A surface that mixes lysine and arginine with aromatic and aliphatic side chains poses a double problem: a partner must cover the nonpolar groups while compensating any charges it takes out of water. The target here, a MepB domain containing protein from Bacteroidota, presents such a surface across its strands, loops and a stretch of helix. The starting design is a helical minibinder of 63 residues. All structures and effects described are computational predictions and may not reflect real binding.

Target sequence: METSTIWSANTIHKDLLEAKEQLYDTCNLDCTQPIAEAESADYGAYTFKINKQAVVYRVAKITPTKVGQFVTLWKRSEKGPIAPFEITDDIDLFIVSTRNDSHFGQFIFPKSVLHQKGILSDDKKEGKRAIRVYPPWDNTTSKQAQKTQQWQLDYFVTIPSDKPADLDLIKKLIP

Starting binder: MSEEEIEEAIERLMKRIARAEMASGSSSSSSKRRTESEAPELDALFEELQDLQDELEDALEAQ

Modelled complex:
């Protein structure tokens, strides 16, 4: 039985700590100490590595007017303005935690997926500064939201994980 | 909305976002809590932008 890396927990968002305890450690993933970002603390913004892959972490929010959960996903450009993340950034995974009253889970997005969906910038197209995520417990009714939820759920894991398919997904997304 | 109307709305909204960013990022020697008073407004603008970007994608796919 291997001991997992112990994080200094005093300053880390509760949702990230829960994900480490109930998902990352149980899957024997090697996680570095999270570093809080200077901005976006309201969205639980951290960077760290899982199995040497670079991670940007966020916590999504429920908003009162729409189904789904809202999360900003931006960086400061060198000139100062807020900008979308870029496909060329040194980031492998974007993790977004979601929660409601009795449900908790994460989207684990490879950067290639977010690039394919137009969320990350490249030379030809500017990405997005915020997205809405639709965990399985959100009842989407518009065609746009249902289409978005459909592809996003390919990257979703319930926490605690209680399905064998979730373990297979973790192995594919975090080799 | 038509594709053109959505694009124009996005353009106007990006100008509002830039102005909101400049107001909140104004460098002052006194440490005001600008981020607390500006953060809900900026979040609302980003949410509106996200909605318009989704609408634009839908409009483009319908072609």
């Amino acid at each position: 039985m291997e001991t997992s890396t112990i994080w200094s927990a005093n300053t880390i968002h509760k949702d990230l700590l829960e994900a480490k305890e109930q998902l990352y450690d149980t899957c024997n993933l090697d996680c570095t100490q999270p570093i809080a970002e200077a901005e976006s603390a309201d969205y639980g913004a951290y960077t760290f590595k899982i199995n040497k892959q670079a991670v940007v972490y966020r916590v999504a929010k429920i908003t009162p007017t729409k189904v789904g959960q809202f999360v900003t996903l931006w960086k400061r450009s060198e000139k100062g303005p807020i900008a979308p993340f870029e496909i060329t950034d040194d980031i492998d995974l974007f993790i977004v935690s979601t929660r409601n009253d009795s449900h908790f889970g994460q989207f684990i997005f490879p950067k290639s997926v977010l690039h394919q969906k137009g969320i990350l910038s490249d030379d030809k197209k500017e990405g997005k500064r915020a997205i809405r995520v639709y965990p399985p417990w959100d009842n989407t009714t518009s065609k746009q939201a249902q289409k978005t939820q459909q592809w996003q759920l390919d990257y979703f894991v319930t926490i605690p994980s209680d399905k064998p398919a979730d373990l297979d997904l973790i192995k594919k997304l975090i080799p | 909305m038509s594709e053109e109307e959505i694009e124009e709305a996005i353009e106007r909204l990006m100008k509002r976002i830039a102005r909101a960013e400049m107001a909140s990022g104004s460098s002052s020697s006194s440490s005001k809590r600008r981020t607390e008073s500006e953060a809900p407004e900026l979040d609302a603008l980003f949410e509106e932008l996200q909605d318009l970007q989704d609408e634009l994608e839908d409009a483009l796919e319908a072609q």

The binder's second helix supplies most of the initial contacts, while E21 reaches the target from its first. Each step mutates the best design so far, and only improvements are carried forward.

Consider Q50V, in the second helix, where the glutamine rests against target I131. Relative to the starting design, predicted affinity is essentially neither raised nor lowered. Valine touches target F70, A130 and I131, and binder D51 gains a salt bridge to target R132. A small nonpolar group appears to suit this patch of strand without offering a net advantage.

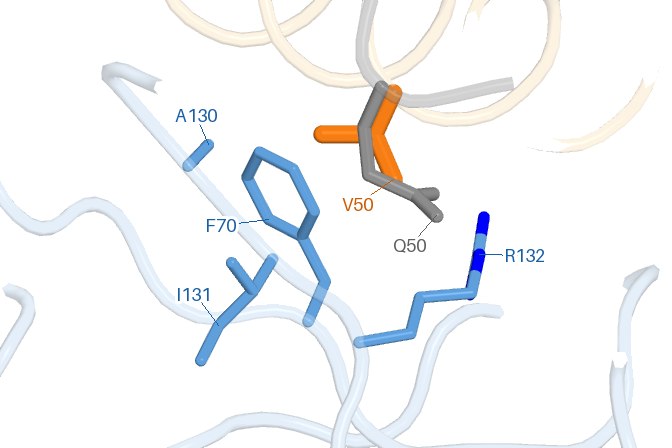
Q50V is shown with the old side chain in gray, the new one in orange, and target F70, A130, I131 and R132 in blue. Here and below, any dashes link polar atoms that lie close in one sampled model; the text follows the consensus of the predictions, so the two can differ.

The next step pairs E47Q with E57N. Binder E47 hydrogen-bonds to target T63, lies against F70 and forms a salt bridge with R132, while binder E57 pairs with target K128. Adding these mutations should make binding much weaker. No reliable bound arrangement emerges. Amides can hydrogen-bond but cannot offset a positive charge, a plausible cost that cannot be apportioned between the two sites.

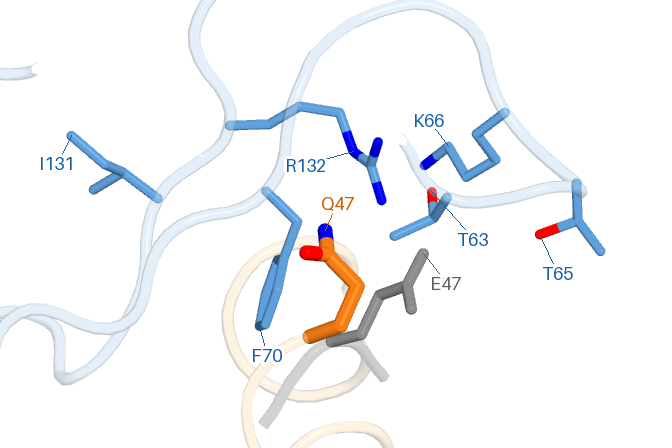
E47Q is overlaid on the earlier pose, near target T63, F70 and R132.

Q53M and E61Q replace a glutamine lying against target K128 and a glutamate paired with target K147. It seems from the prediction that together they are highly unfavorable to binding. The variant cannot be placed on the target with confidence. Either the lost charge or the loss of a polar neighbor for the lysine could be responsible.

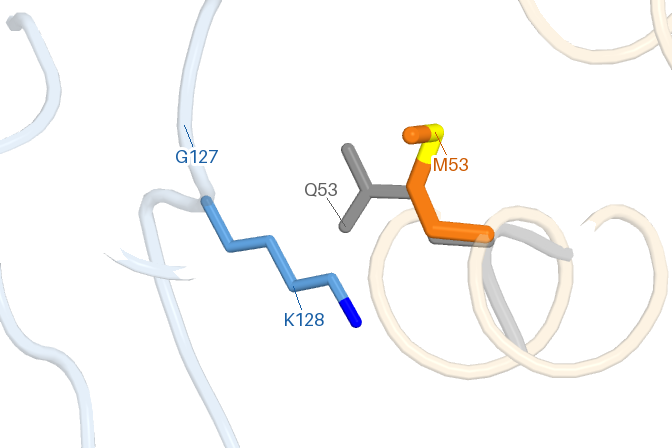
Q53M is overlaid on the earlier pose, beside target G127 and K128.

E21Y and D43M alter both helices. Binder E21 forms a salt bridge with target R76, touches P81 and I82, and hydrogen-bonds to the I82 backbone; binder D43 rests on target Y43 and hydrogen-bonds to it. The modelled interaction with this variant suffers greatly. In a shifted pose, the tyrosine meets target W74, R76 and I82, hydrogen-bonding to the arginine, and the methionine reaches target F70 and T72. The new packing apparently fails to replace the original polar anchors.

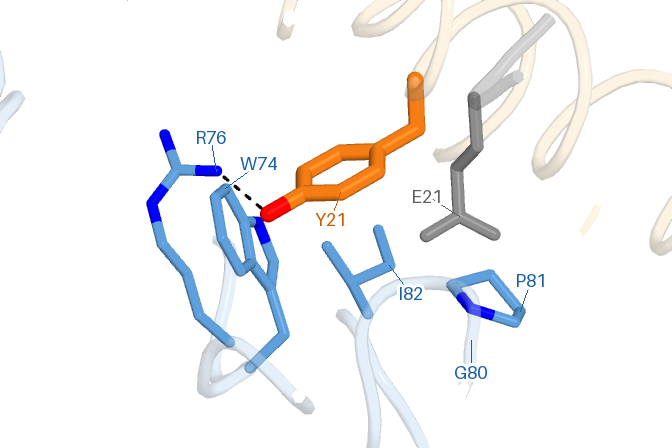
E21Y is shown among target W74, R76, P81 and I82.

E21K, D51N and E57L replace acids paired with target R76, K66 and K128, respectively. Set against the best design so far, this variant is predicted to be a much weaker binder. Its position on the target is uncertain. Neutralizing two acids and reversing the charge of a third probably erodes attraction to this basic surface.

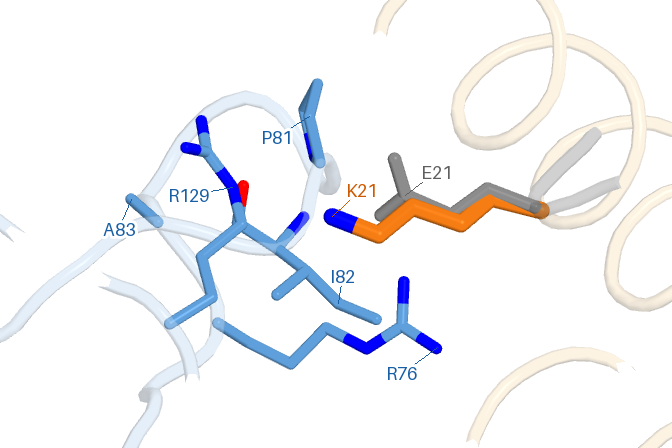
E21K is overlaid on the earlier pose, near target R76, P81, I82 and R129.

D43Y changes the binder's partner for target Y43, while F46D replaces a ring nestled among target W74, I82 and R129. For this variant, we would expect weaker binding than for the best design so far. The new tyrosine lies against target Y43 and T72, but the aspartate only grazes its surroundings. Lost aromatic packing is one plausible cause, and the missing hydrogen bond from binder position 43 is another.

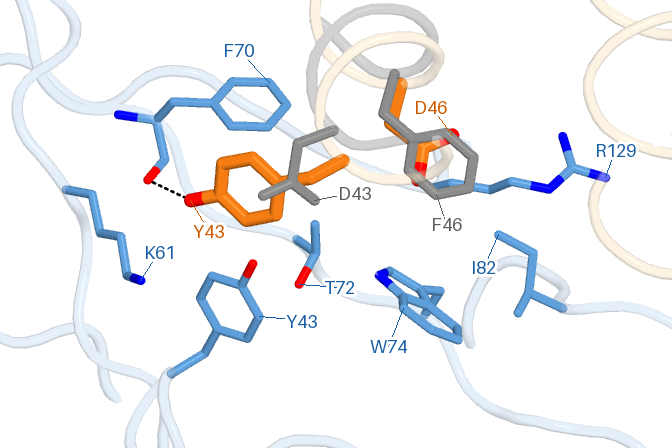
D43Y and F46D are shown with target Y43, T72, W74, I82 and R129.

Consider E21D, which shortens the acid contacting target R76, P81 and I82 by one methylene. Predicted affinity is raised, and this variant becomes the best design so far. Aspartate keeps the salt bridge, the backbone hydrogen bond and the packing against target I82. With no new contact to explain the gain, one possibility is that a shorter chain sacrifices less freedom on binding.

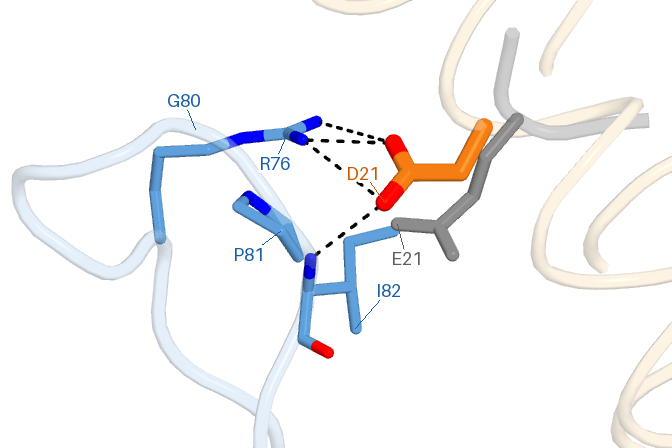
E21D is shown beside target R76, G80, P81 and I82.

D43V removes a carboxylate that hydrogen-bonds to target Y43 but also sits near the like charge of target D42. This mutation should make binding weaker. Valine still touches the tyrosine but cannot hydrogen-bond to it, and among other rearrangements binder E57 loses its salt bridge to target K128. Relief from repulsion seems insufficient to pay for the polar contacts given up.

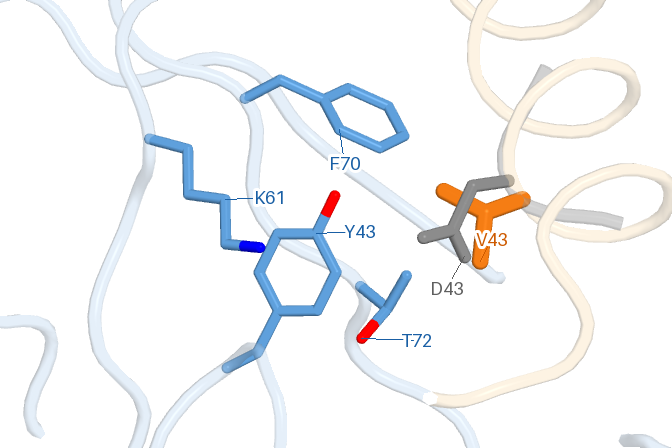
D43V is shown with target Y43, K61, F70 and T72.

D21Y and Q53L replace the aspartate held by target R76 and I82 and the glutamine beside target K128. Placed in the best design so far, they seem unfavorable to modelled binding. The binder adopts a different pose, with its new tyrosine against target D42 and Y43 and its leucine against target F70, W74 and R129. The move suggests that these side chains support the earlier arrangement poorly.

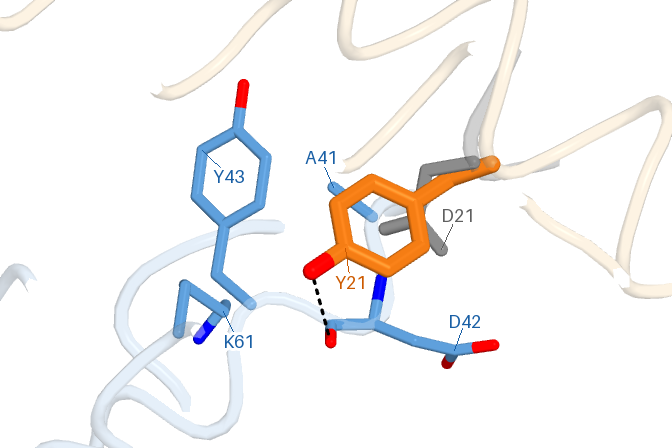
D21Y is shown near target A41, D42, Y43 and K61, with the old binder overlaid on the new pose.

F46Y adds a hydroxyl to the ring contacting target T72, W74, I82 and R129, while D54N neutralizes an acid hydrogen-bonded to target Q144. The interaction is predicted to suffer severely, and no dependable pose is found. The hydroxyl may be hard to accommodate, or the charge may be needed; this step alone cannot distinguish the two.

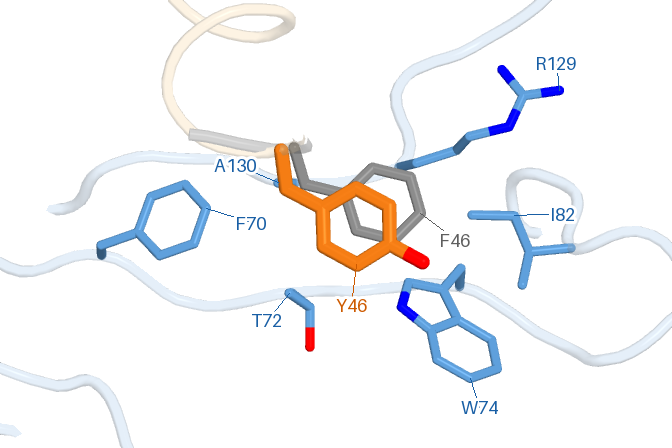
F46Y is shown among target F70, T72, W74, I82 and R129.

S28H, D43N and E61D come together. Binder S28 lies in a loop without lasting target contact, binder D43 adjoins target D42 and Y43, and binder E61 pairs with target K147. Set against the best design so far, the variant is a stronger predicted binder, and all three mutations are kept. Asparagine hydrogen-bonds to target D42 while resting on Y43, the shortened acid retains its salt bridge, and histidine finds no steady partner. Turning repulsion into a hydrogen bond is an attractive explanation, although that change is not tested alone.

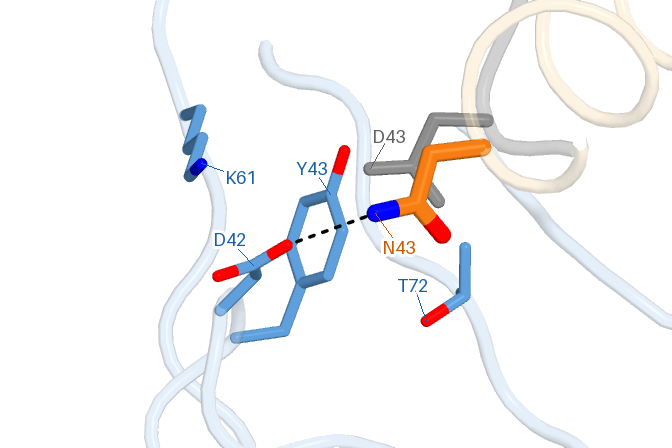
D43N is shown with target D42, Y43, K61 and T72.

A62N changes an alanine near the binder's C terminus that has no persistent target contact. For this variant, we would expect binding on par with the best design so far, so alanine stays. Asparagine merely brushes target K143, probably too lightly to matter.

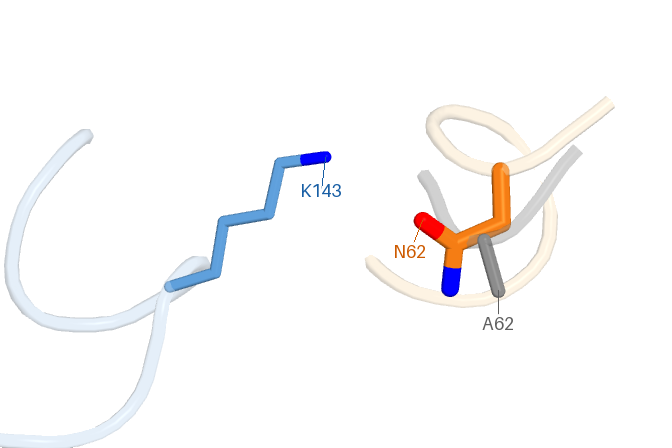
A62N is shown beside target K143.

Consider M14E, A39I and D54N together. The methionine, in the first helix, leans on target R129, and the alanine grazes target D42. The aspartate now forms a salt bridge with target K66 as well as its hydrogen bond to Q144. Predicted affinity is sharply lowered. Glutamate makes no steady contact, isoleucine meets target W74, and asparagine keeps target Q144 but loses K66. Binder N43 also gives up its hydrogen bond to target D42, leaving several possible causes.

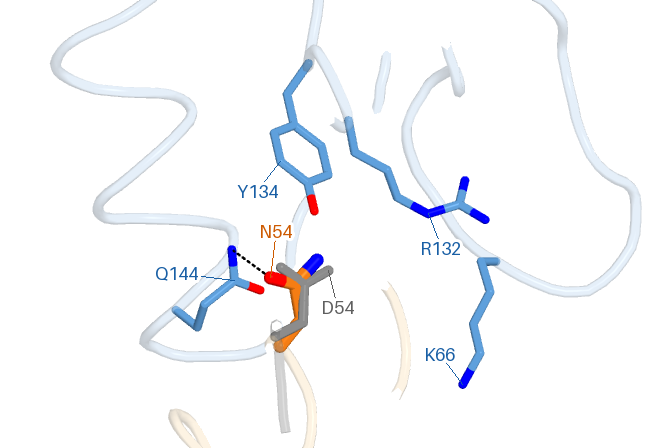
D54N is shown with target K66, R132, Y134 and Q144.

The following step isolates D54N, replacing the acid that engages target K66 and Q144. Adding this mutation alone should make binding much weaker. The prediction yields no trustworthy pose from which to read contacts. Because asparagine is nearly the same size as aspartate, the lost charge is the likeliest reason.

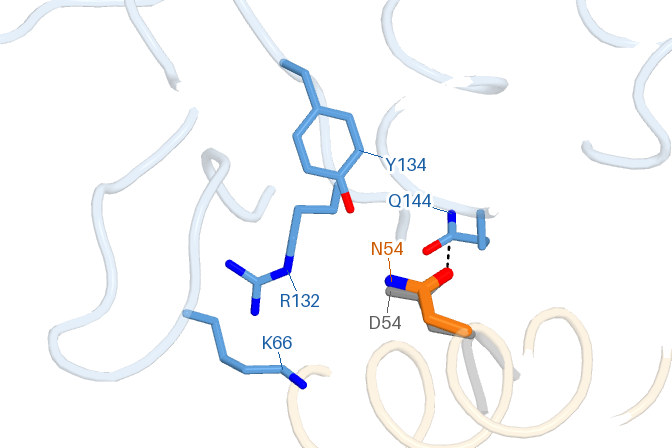
D54N is shown amid target K66, R132, Y134 and Q144.

S24Q and A39I enlarge a first-helix serine with no steady target partner and the second-helix alanine that skims target D42. The pair seems favorable to predicted binding and joins the best design so far. Glutamine lightly touches target E39 and R76, while isoleucine settles against target E39. The larger side chains may extend the interface, since even glutamate offers methylene groups for packing, but their separate contributions are unknown.

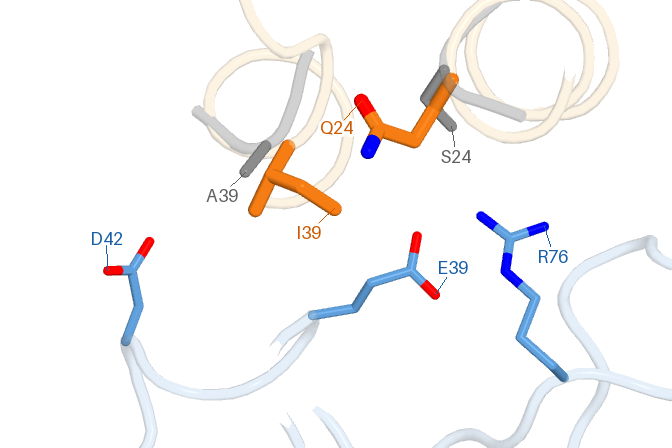
A39I and S24Q are shown with target E39, D42 and R76.

D54N is now made in this updated binder, where the aspartate still engages target K66 and Q144. The modelled interaction suffers. Asparagine preserves the hydrogen bond and packing with target Q144, but neither it nor binder D51 forms a salt bridge with target K66. This supports the inference that the site needs a charge as well as a hydrogen bond.

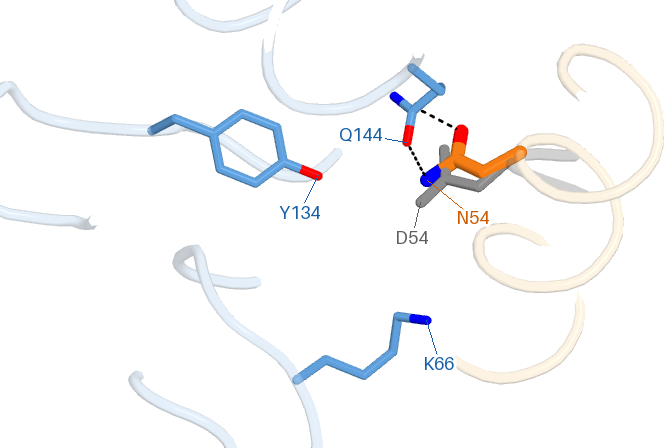
D54N is shown beside target K66, Y134 and Q144.

G25R places a long basic side chain in the first helix, where glycine scarcely reaches target R76. Set against the best design so far, the variant is predicted to be a roughly equivalent binder, and it is not kept. Arginine lies against target R76, G80 and P81, bringing like charges together. Added packing and repulsion may cancel.

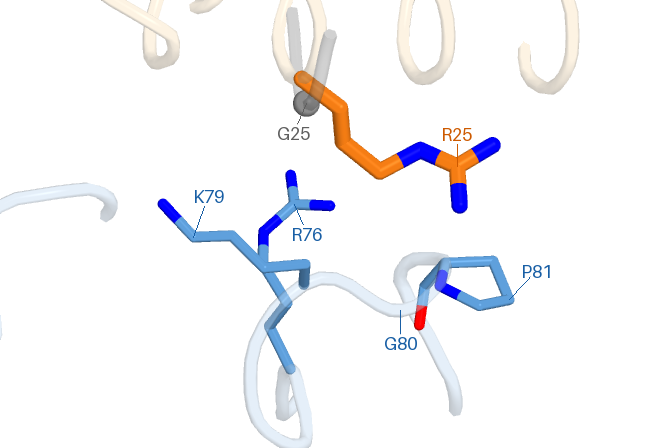
G25R is shown with target R76, K79, G80 and P81.

The best design overall carries E21D, S24Q, S28H, A39I, D43N and E61D. Its interface is confidently modelled, and it is predicted to bind far better than the starting design.

Final binder: MSEEEIEEAIERLMKRIARADMAQGSSHSSSKRRTESEIPELNALFEELQDLQDELEDALDAQ

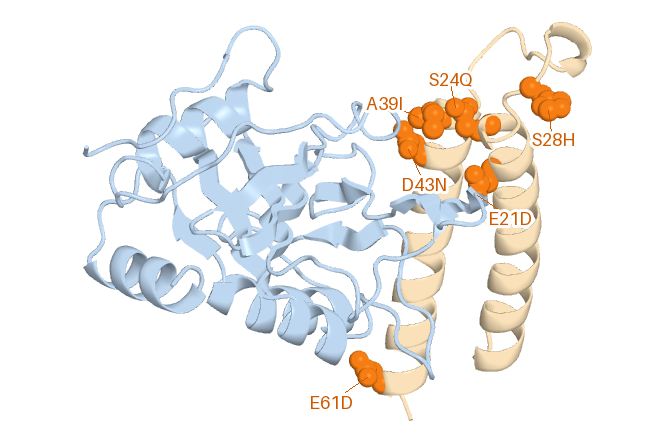
The final complex is shown with the target in pale blue, the binder in pale orange, and side chains that differ from the start as orange spheres.

The predictions favor a binder that meets this target's basic residues with well-placed acids. The clearest cases are binder D54, beside target K66 and Q144, and binder D21, which engages target R76 and the I82 backbone and is preferred to glutamate. Binder E47, D51 and D61 pair with target R132, K66 and K147, respectively, although the evidence for needing these charges comes only from combined mutations.

Between the acids, the favored design sets binder F46 against target T72, W74, I82 and R129, with binder L42 also covering target I82. Near target D42 and Y43, a neutral polar residue such as asparagine appears to suit binder position 43, and binder Q24 and I39 are favored as a pair. Binder positions 25, 50 and 62 tolerate the substitutions tried without benefiting. The predictions argue against neutralizing binder D54 or placing valine at position 43 and, less specifically, against combinations that strip away paired acids, put tyrosine or lysine at position 21, or replace the phenylalanine at position 46.